Substitutions at a nanobody interface with UPF0250 protein CL799_03335

The surface this nanobody covers on UPF0250 protein CL799_03335, from Gammaproteobacteria, combines a helical face with neighbouring loops and a little strand. All structures and outcomes here are computed, with each effect inferred by comparing predicted interfaces, and none is measured.

Target sequence: MNKESLLEYPTEFPIKALGRKHPDFREHVLKVIAIHAQFDNENDVREQISSNGNFISVTVTFMAENQEQVDSIYQSLHEHELVLMVF

Starting nanobody: QVQLQESGGGLVQAGGSLRLSCAASGGTISSSNMGWFRQAPGKEREFVAASLRAVDSTYYADSVRGRFTISRDNAKNTVYLEMNSLKPEDTAVYYCAALTSRYGYAGSPSSYDFWGQGTQVTVSS

Structure prediction before any mutation:
Amino acid sequence: MNKESLLEYPTEFPIKALGRKHPDFREHVLKVIAIHAQFDNENDVREQISSNGNFISVTVTFMAENQEQVDSIYQSLHEHELVLMVF
Amino acid sequence: QVQLQESGGGLVQAGGSLRLSCAASGGTISSSNMGWFRQAPGKEREFVAASLRAVDSTYYADSVRGRFTISRDNAKNTVYLEMNSLKPEDTAVYYCAALTSRYGYAGSPSSYDFWGQGTQVTVSS
């Protein structure tokens, strides 16, 4: 119990990963998240390209069970070489 | 309610290969993460491999990466574990498991809702 949860779990949780435009970025982000959470690839995933075309973001909405799960996803995404930021 | 039955275990010499099967009934595996776990005597059940539904991809423990391959055949409602280059430390009871809930880490036994009864794999030196 080293952290305080501000959310009532379980809850829908959107998590967003940002990286430089890369043809495999979506696939890599989704694999990392799928290790930790369940989601529907067709309905729970949004992809956006920045206005200047240099960056891509992938947002996955999943049913988060607790803060530890969310923190594990953040950590795993931050460790991925293609991921610049996680929101 | 999903029921899982492993088969294909046995005795094999080090360096050998085995293919485990996990047949599912009472529900389809196409909507679930499927995993293989193993438990050696006196040790805790540990993660081996998972087939991830959301991205049609796989996830392996470091100790088996490159030697083991998990696959699934949705038409046969069956998951496989191809084990190559077997070592004595791979000796364990191997369990198939299904993660059907909306939660959970694919590498944690506690995330899996349904389990098979296990099949023994023994690797002799």

Numbering runs sequentially along each chain and follows no antibody scheme. At the start, the binder's CDR2 loop rests on target L30, K31, A34, I35 and F39, while CDR3 meets target I35, H36, M63 and E65. Each trial alters the incumbent, the best design so far, and is compared with it.

Trial 1. The A54->S/T58->A variant is built from the starting design and is predicted to be much the stronger binder. Both positions lie in CDR2. Serine keeps alanine's packing on target F39 and adds a hydrogen bond to that residue's backbone, while position 58 retains its backbone bond to target K31. Binder R53 and G104 also gain hydrogen bonds to target Q38 and H36, respectively. The new hydroxyl plausibly helps, but neither substitution is tested alone. This variant becomes the incumbent.

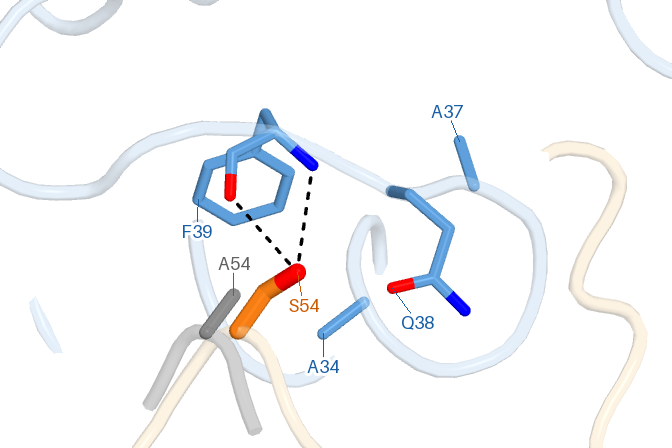
A54->S beside target A34, A37, Q38 and F39, with the old side chain gray, the new one orange and target residues blue. These views use one predicted model apiece and draw its polar contacts as dashes; only those that persist from model to model count as bonds in the text.

Trial 2. Given L99->M/Y103->G, the binder is expected to bind far less readily. In the incumbent's CDR3, L99 grazes target Q38 and Y103 lies against target E65 and Q69. The variant has no reliable modelled placement, so its contacts cannot be read and neither change can be singled out. The incumbent stays.

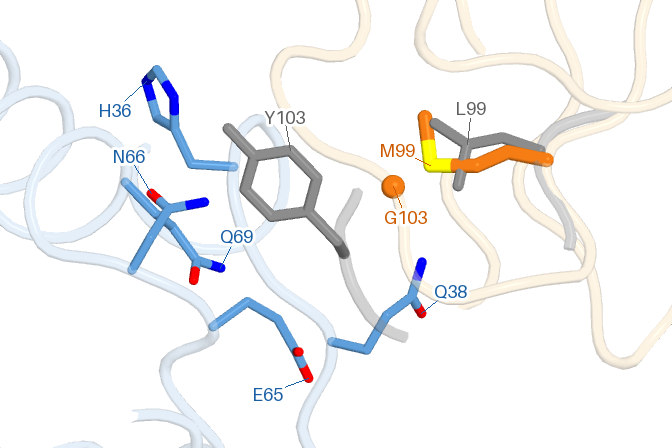
L99->M/Y103->G overlaid on the incumbent's pose, near target H36, Q38, E65, N66 and Q69.

Trial 3. With R102->F, predicted affinity goes down. This CDR3 arginine packs against target M63 and forms a salt bridge with target E65. Phenylalanine loses both and makes a backbone bond with target Q38 instead, while binder G104 loses its bond to target H36. An uncharged ring probably suits the acidic neighbour less well, and arginine is kept.

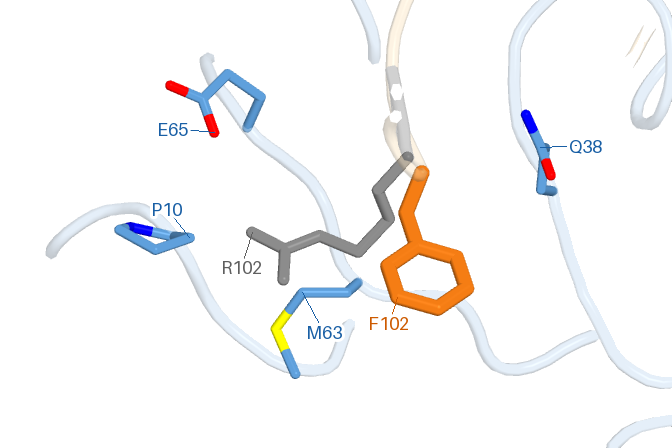
R102->F with target P10, Q38, M63 and E65.

Trial 4. When Y103->V is applied, binding should weaken sharply. Valine is short and branched, and probably cannot reproduce tyrosine's contact with target E65 and Q69. It also restricts the backbone, which may disturb CDR3. No dependable pose emerges to distinguish these explanations, and the substitution is dropped.

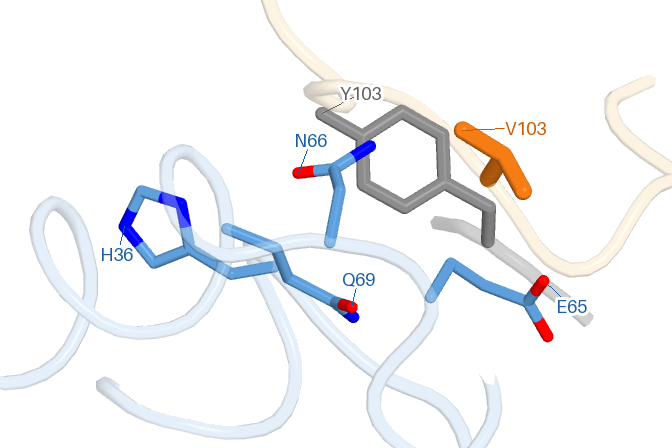
Y103->V overlaid on the incumbent's pose, near target H36, E65, N66 and Q69.

Trial 5. The S101->N substitution is roughly neutral for predicted affinity. Either side chain at this CDR3 position only brushes target Q38. Elsewhere, binder S57 gains a hydrogen bond to target K31, binder Y103 trades target Q69 for M63, and binder G104 loses its bond to target H36. These shifts may cancel, and the incumbent stands.

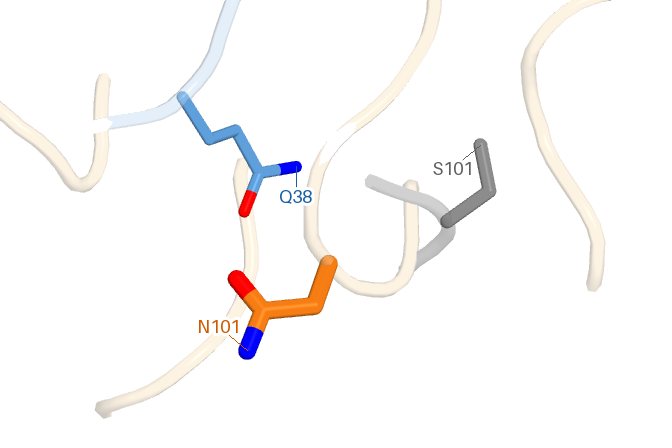
S101->N beside target Q38.

Trial 6. The L52->K/L99->W variant is modelled as much the weaker binder. Leucine 52 in CDR2 sits against target A34 and I35, a nonpolar patch where a lysine charge could be costly. Tryptophan adds considerable bulk at position 99, near target Q38. With no trustworthy pose, either could be responsible, and neither is retained.

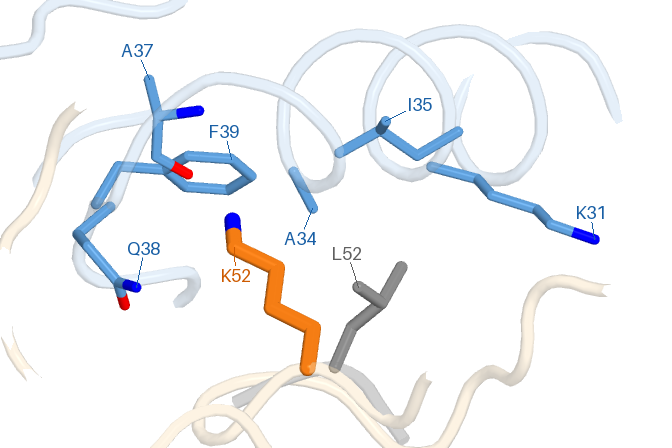
L52->K overlaid on the incumbent's pose, near target K31, A34, I35, A37, Q38 and F39.

Trial 7. Carrying L52->W, the binder is predicted to bind far less readily. Tryptophan is hydrophobic like the leucine that meets target A34 and I35, yet the variant cannot be placed with confidence. Its large ring may simply not fit against this helix. Leucine stays.

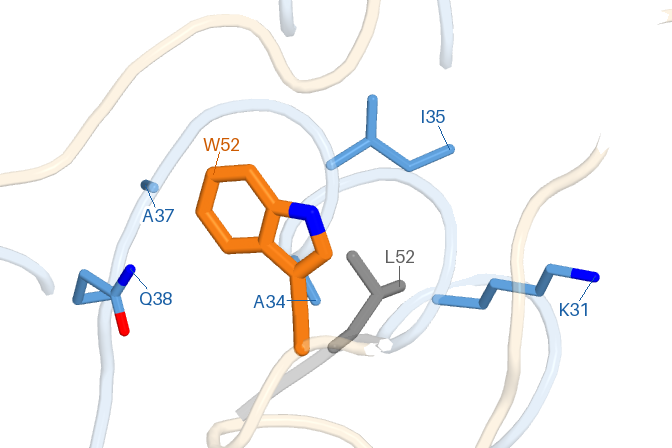
L52->W overlaid on the incumbent's pose, near target K31, A34, I35, A37 and Q38.

Trial 8. For Y105->D, the affinity prediction falls. This CDR3 tyrosine covers target I35 and H36, whereas aspartate packs only on H36 and hydrogen-bonds to it. Binder A58 and G104 lose their backbone bonds to the target, and binder Y103 shifts from target Q69 to M63. The new polar contact apparently fails to repay the lost nonpolar cover, so tyrosine remains.

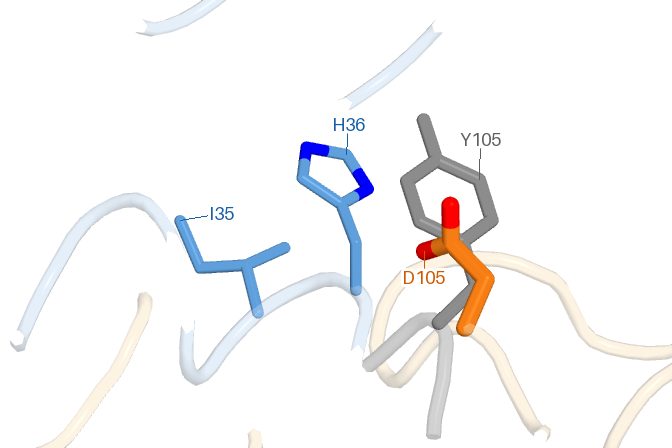
Y105->D with target I35 and H36.

Trial 9. When R102->Q is introduced, binding is expected to weaken greatly, and no convincing pose remains. Glutamine is polar but shorter than arginine and uncharged, so it cannot replace the salt bridge to target E65. Together with trial 3, this suggests that arginine's charge and reach are useful here. It is kept.

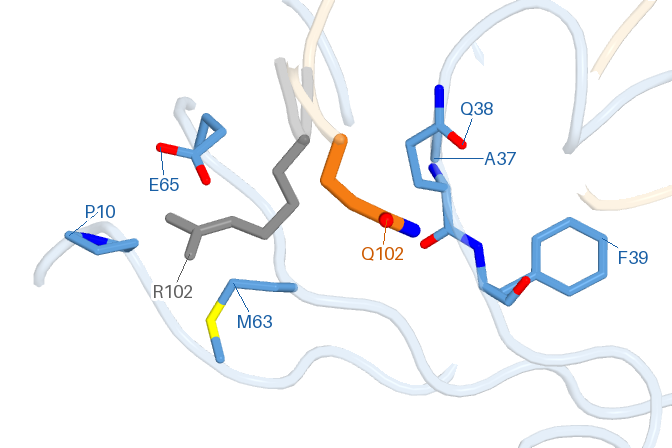
R102->Q overlaid on the incumbent's pose, near target P10, A37, Q38, F39, M63 and E65.

Trial 10. The R53->W substitution enhances predicted affinity. In CDR2, tryptophan preserves arginine's hydrogen bond and packing with target Q38 while extending over target F39 and D40. Binder N33 now packs on Q38, and binder S54 gains a backbone bond to target N41. Although binder L52 slips off target I35 and binder G104 loses its bond to target H36, broader coverage of the loop seems to outweigh this. The variant is the new incumbent.

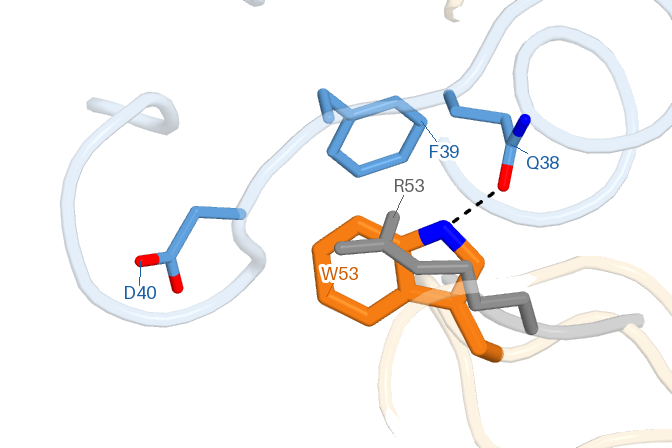
R53->W with target Q38, F39 and D40.

Trial 11. Built from that incumbent, the Y105->N variant is predicted to be the weaker binder. Asparagine makes only glancing contact with target I35 and H36, where tyrosine packs, and binder S54 loses its bond to target N41. Since aspartate and neutral asparagine both fall short, the missing ring is a likelier cause than charge. Tyrosine stays.

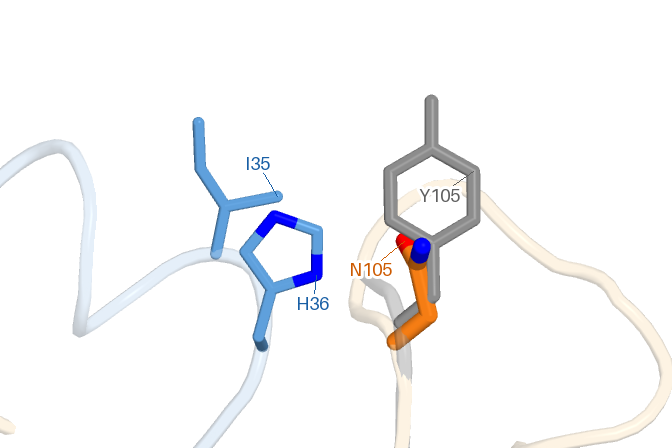
Y105->N with target I35 and H36.

Trial 12. With Y59->P/Y105->F, the binder should bind far less readily, and its modelled position is uncertain. Both tyrosines, in CDR2 and CDR3 respectively, rest on target I35, and Y105 also meets target H36. Proline removes an aromatic ring and constrains the backbone, while phenylalanine removes only a hydroxyl. Proline is the more drastic change, but the pair cannot be separated. Both are discarded.

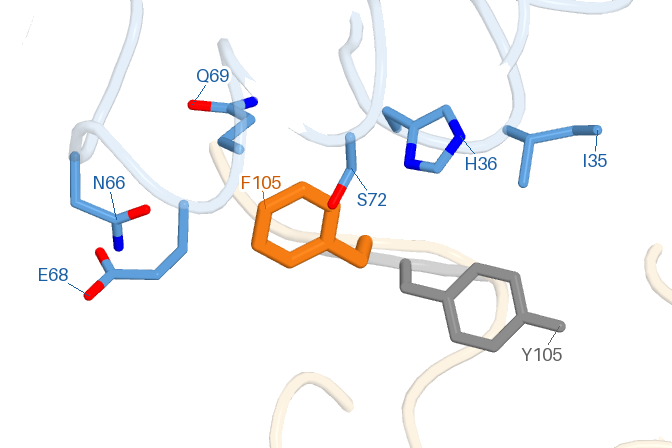
Y105->F with target I35, H36, N66, E68, Q69 and S72.

Trial 13. Under L52->I, computed affinity drops steeply. The incumbent's leucine packs on target A34, but its isomer yields no reliable pose. Isoleucine has the same size and branches closer to the backbone, so shape appears to matter here, for the interface or for the loop itself. Leucine is retained.

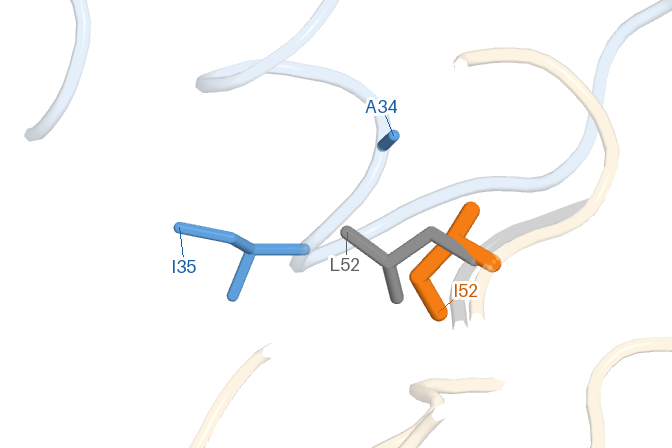
L52->I with target A34 and I35.

Trial 14. When L52->A is applied, binding should weaken greatly. Alanine may be too short to preserve the packing on target A34, although there is again no secure pose to inspect. Larger, smaller and differently branched side chains have now all fared poorly, suggesting a close fit for leucine, which stays.

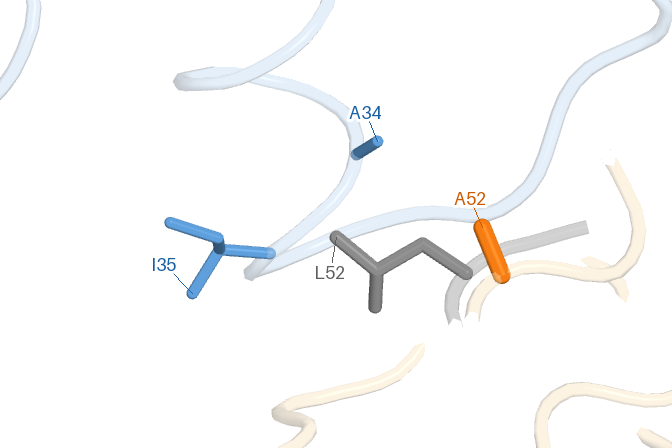
L52->A overlaid on the incumbent's pose, near target A34 and I35.

Trial 15. The G104->H substitution reduces predicted affinity. Like glycine, histidine at this CDR3 position only skims target I35, H36 and A37. It also brushes target Q69, and binder L52 regains target I35, so the contacts do not explain the decline. The loop may need glycine's flexibility, and the incumbent is unchanged.

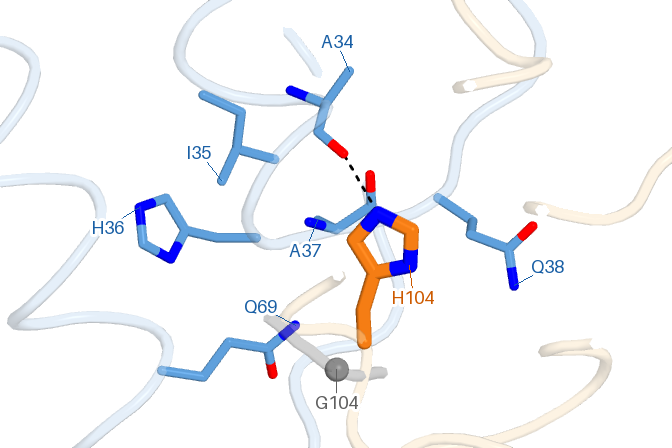
G104->H with target A34, I35, H36, A37, Q38 and Q69.

Trial 16. The S32->I/Y103->G variant is predicted to be the stronger binder. Position 32 in CDR1 just grazes target Q38 before and after. Glycine gives up tyrosine's packing on target E65 and Q69, merely skirting them and H36. Meanwhile, binder L52 recovers target I35 and binder G104 recovers its backbone bond with target H36, though binder A58 loses its bond to target K31. The loops may settle more favorably, but neither substitution can claim the credit alone. The variant becomes the incumbent, showing that Y103 is dispensable in this background.

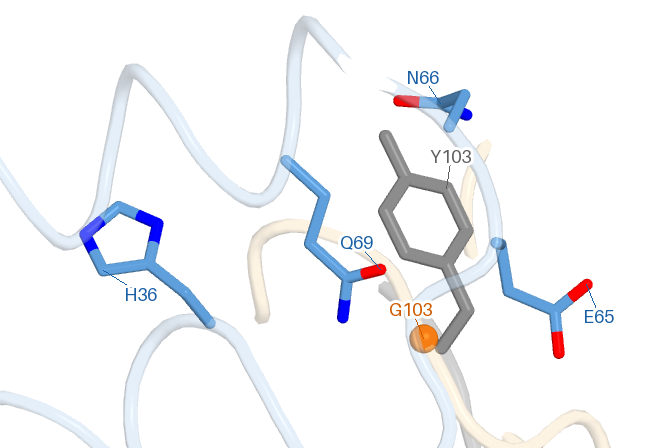
Y103->G with target H36, E65, N66 and Q69.

Trial 17. Bearing S31->T/S54->N, the binder is expected to bind far less readily. Position 31 in CDR1 still only brushes target Q38, and asparagine 54 keeps serine's contacts with target F39 and N41. The losses lie nearby: binder N33 and W53 stop packing on Q38, and N33 loses its backbone bond to it. Added bulk at either position may displace these neighbours. Both serines are kept.

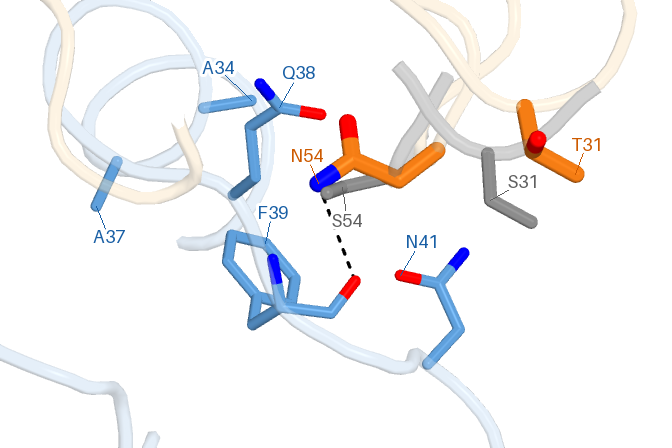
S31->T/S54->N with target A34, A37, Q38, F39 and N41.

Trial 18. With L99->M, predicted affinity goes up. Methionine keeps leucine's backbone bond to target Q38 and adds packing against it, perhaps because its unbranched chain adapts more easily. Binder R102 gains contact with target P10 and restores its salt bridge to target E65, while backbone-to-backbone bonds from binder R102 to Q38 and binder G104 to target H36 disappear. This variant becomes the incumbent. It contains both substitutions from trial 2, whose poor outcome evidently depends on the surrounding sequence.

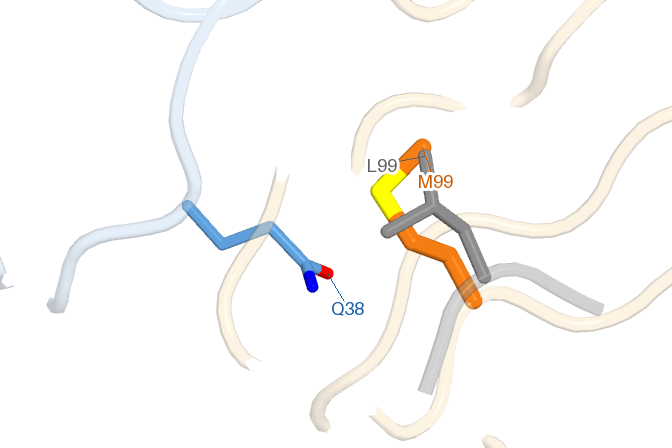
L99->M beside target Q38.

The best design overall carries S32->I/R53->W/A54->S/T58->A/L99->M/Y103->G. It has a confidently modelled interface and is predicted to bind far better than the start.

Final nanobody: QVQLQESGGGLVQAGGSLRLSCAASGGTISSINMGWFRQAPGKEREFVAASLWSVDSAYYADSVRGRFTISRDNAKNTVYLEMNSLKPEDTAVYYCAAMTSRGGYAGSPSSYDFWGQGTQVTVSS

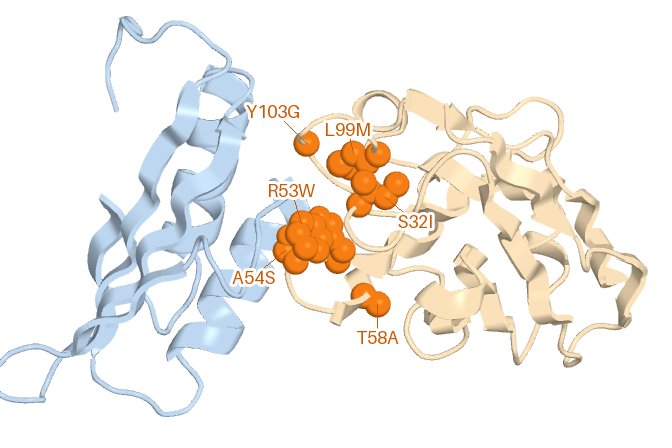
The final complex, with the target pale blue, the binder pale orange and side chains that differ from the start as orange spheres.

On the target's helix, the predictions favor closely fitted nonpolar cover. Binder L52 meets target A34 and I35, V55 meets target L30, K31 and A34, and Y59, Y105 and A106 gather around target I35. Position 52 prefers leucine over every alternative tried, and position 105 prefers tyrosine to small polar side chains.

Along the target loop from Q38 to N41, the predictions favor packing combined with hydrogen bonds. Target Q38 is the hub, engaging binder N33, W53, M99, S101 and R102, largely through their backbones. The preferred design has a broad aromatic at 53, a small hydrogen-bonding serine at 54, a flexible methionine at 99, and arginine at 102 to pair with target E65.

The modelled outcomes argue against reshaping L52, removing the charge at 102, or introducing valine at 103 or histidine at 104. Changes that loosen the hold on target Q38 also look costly. Glycine at 103 and methionine at 99 are favored in the final sequence context, so a pair that does poorly early can deserve another test once other positions have changed.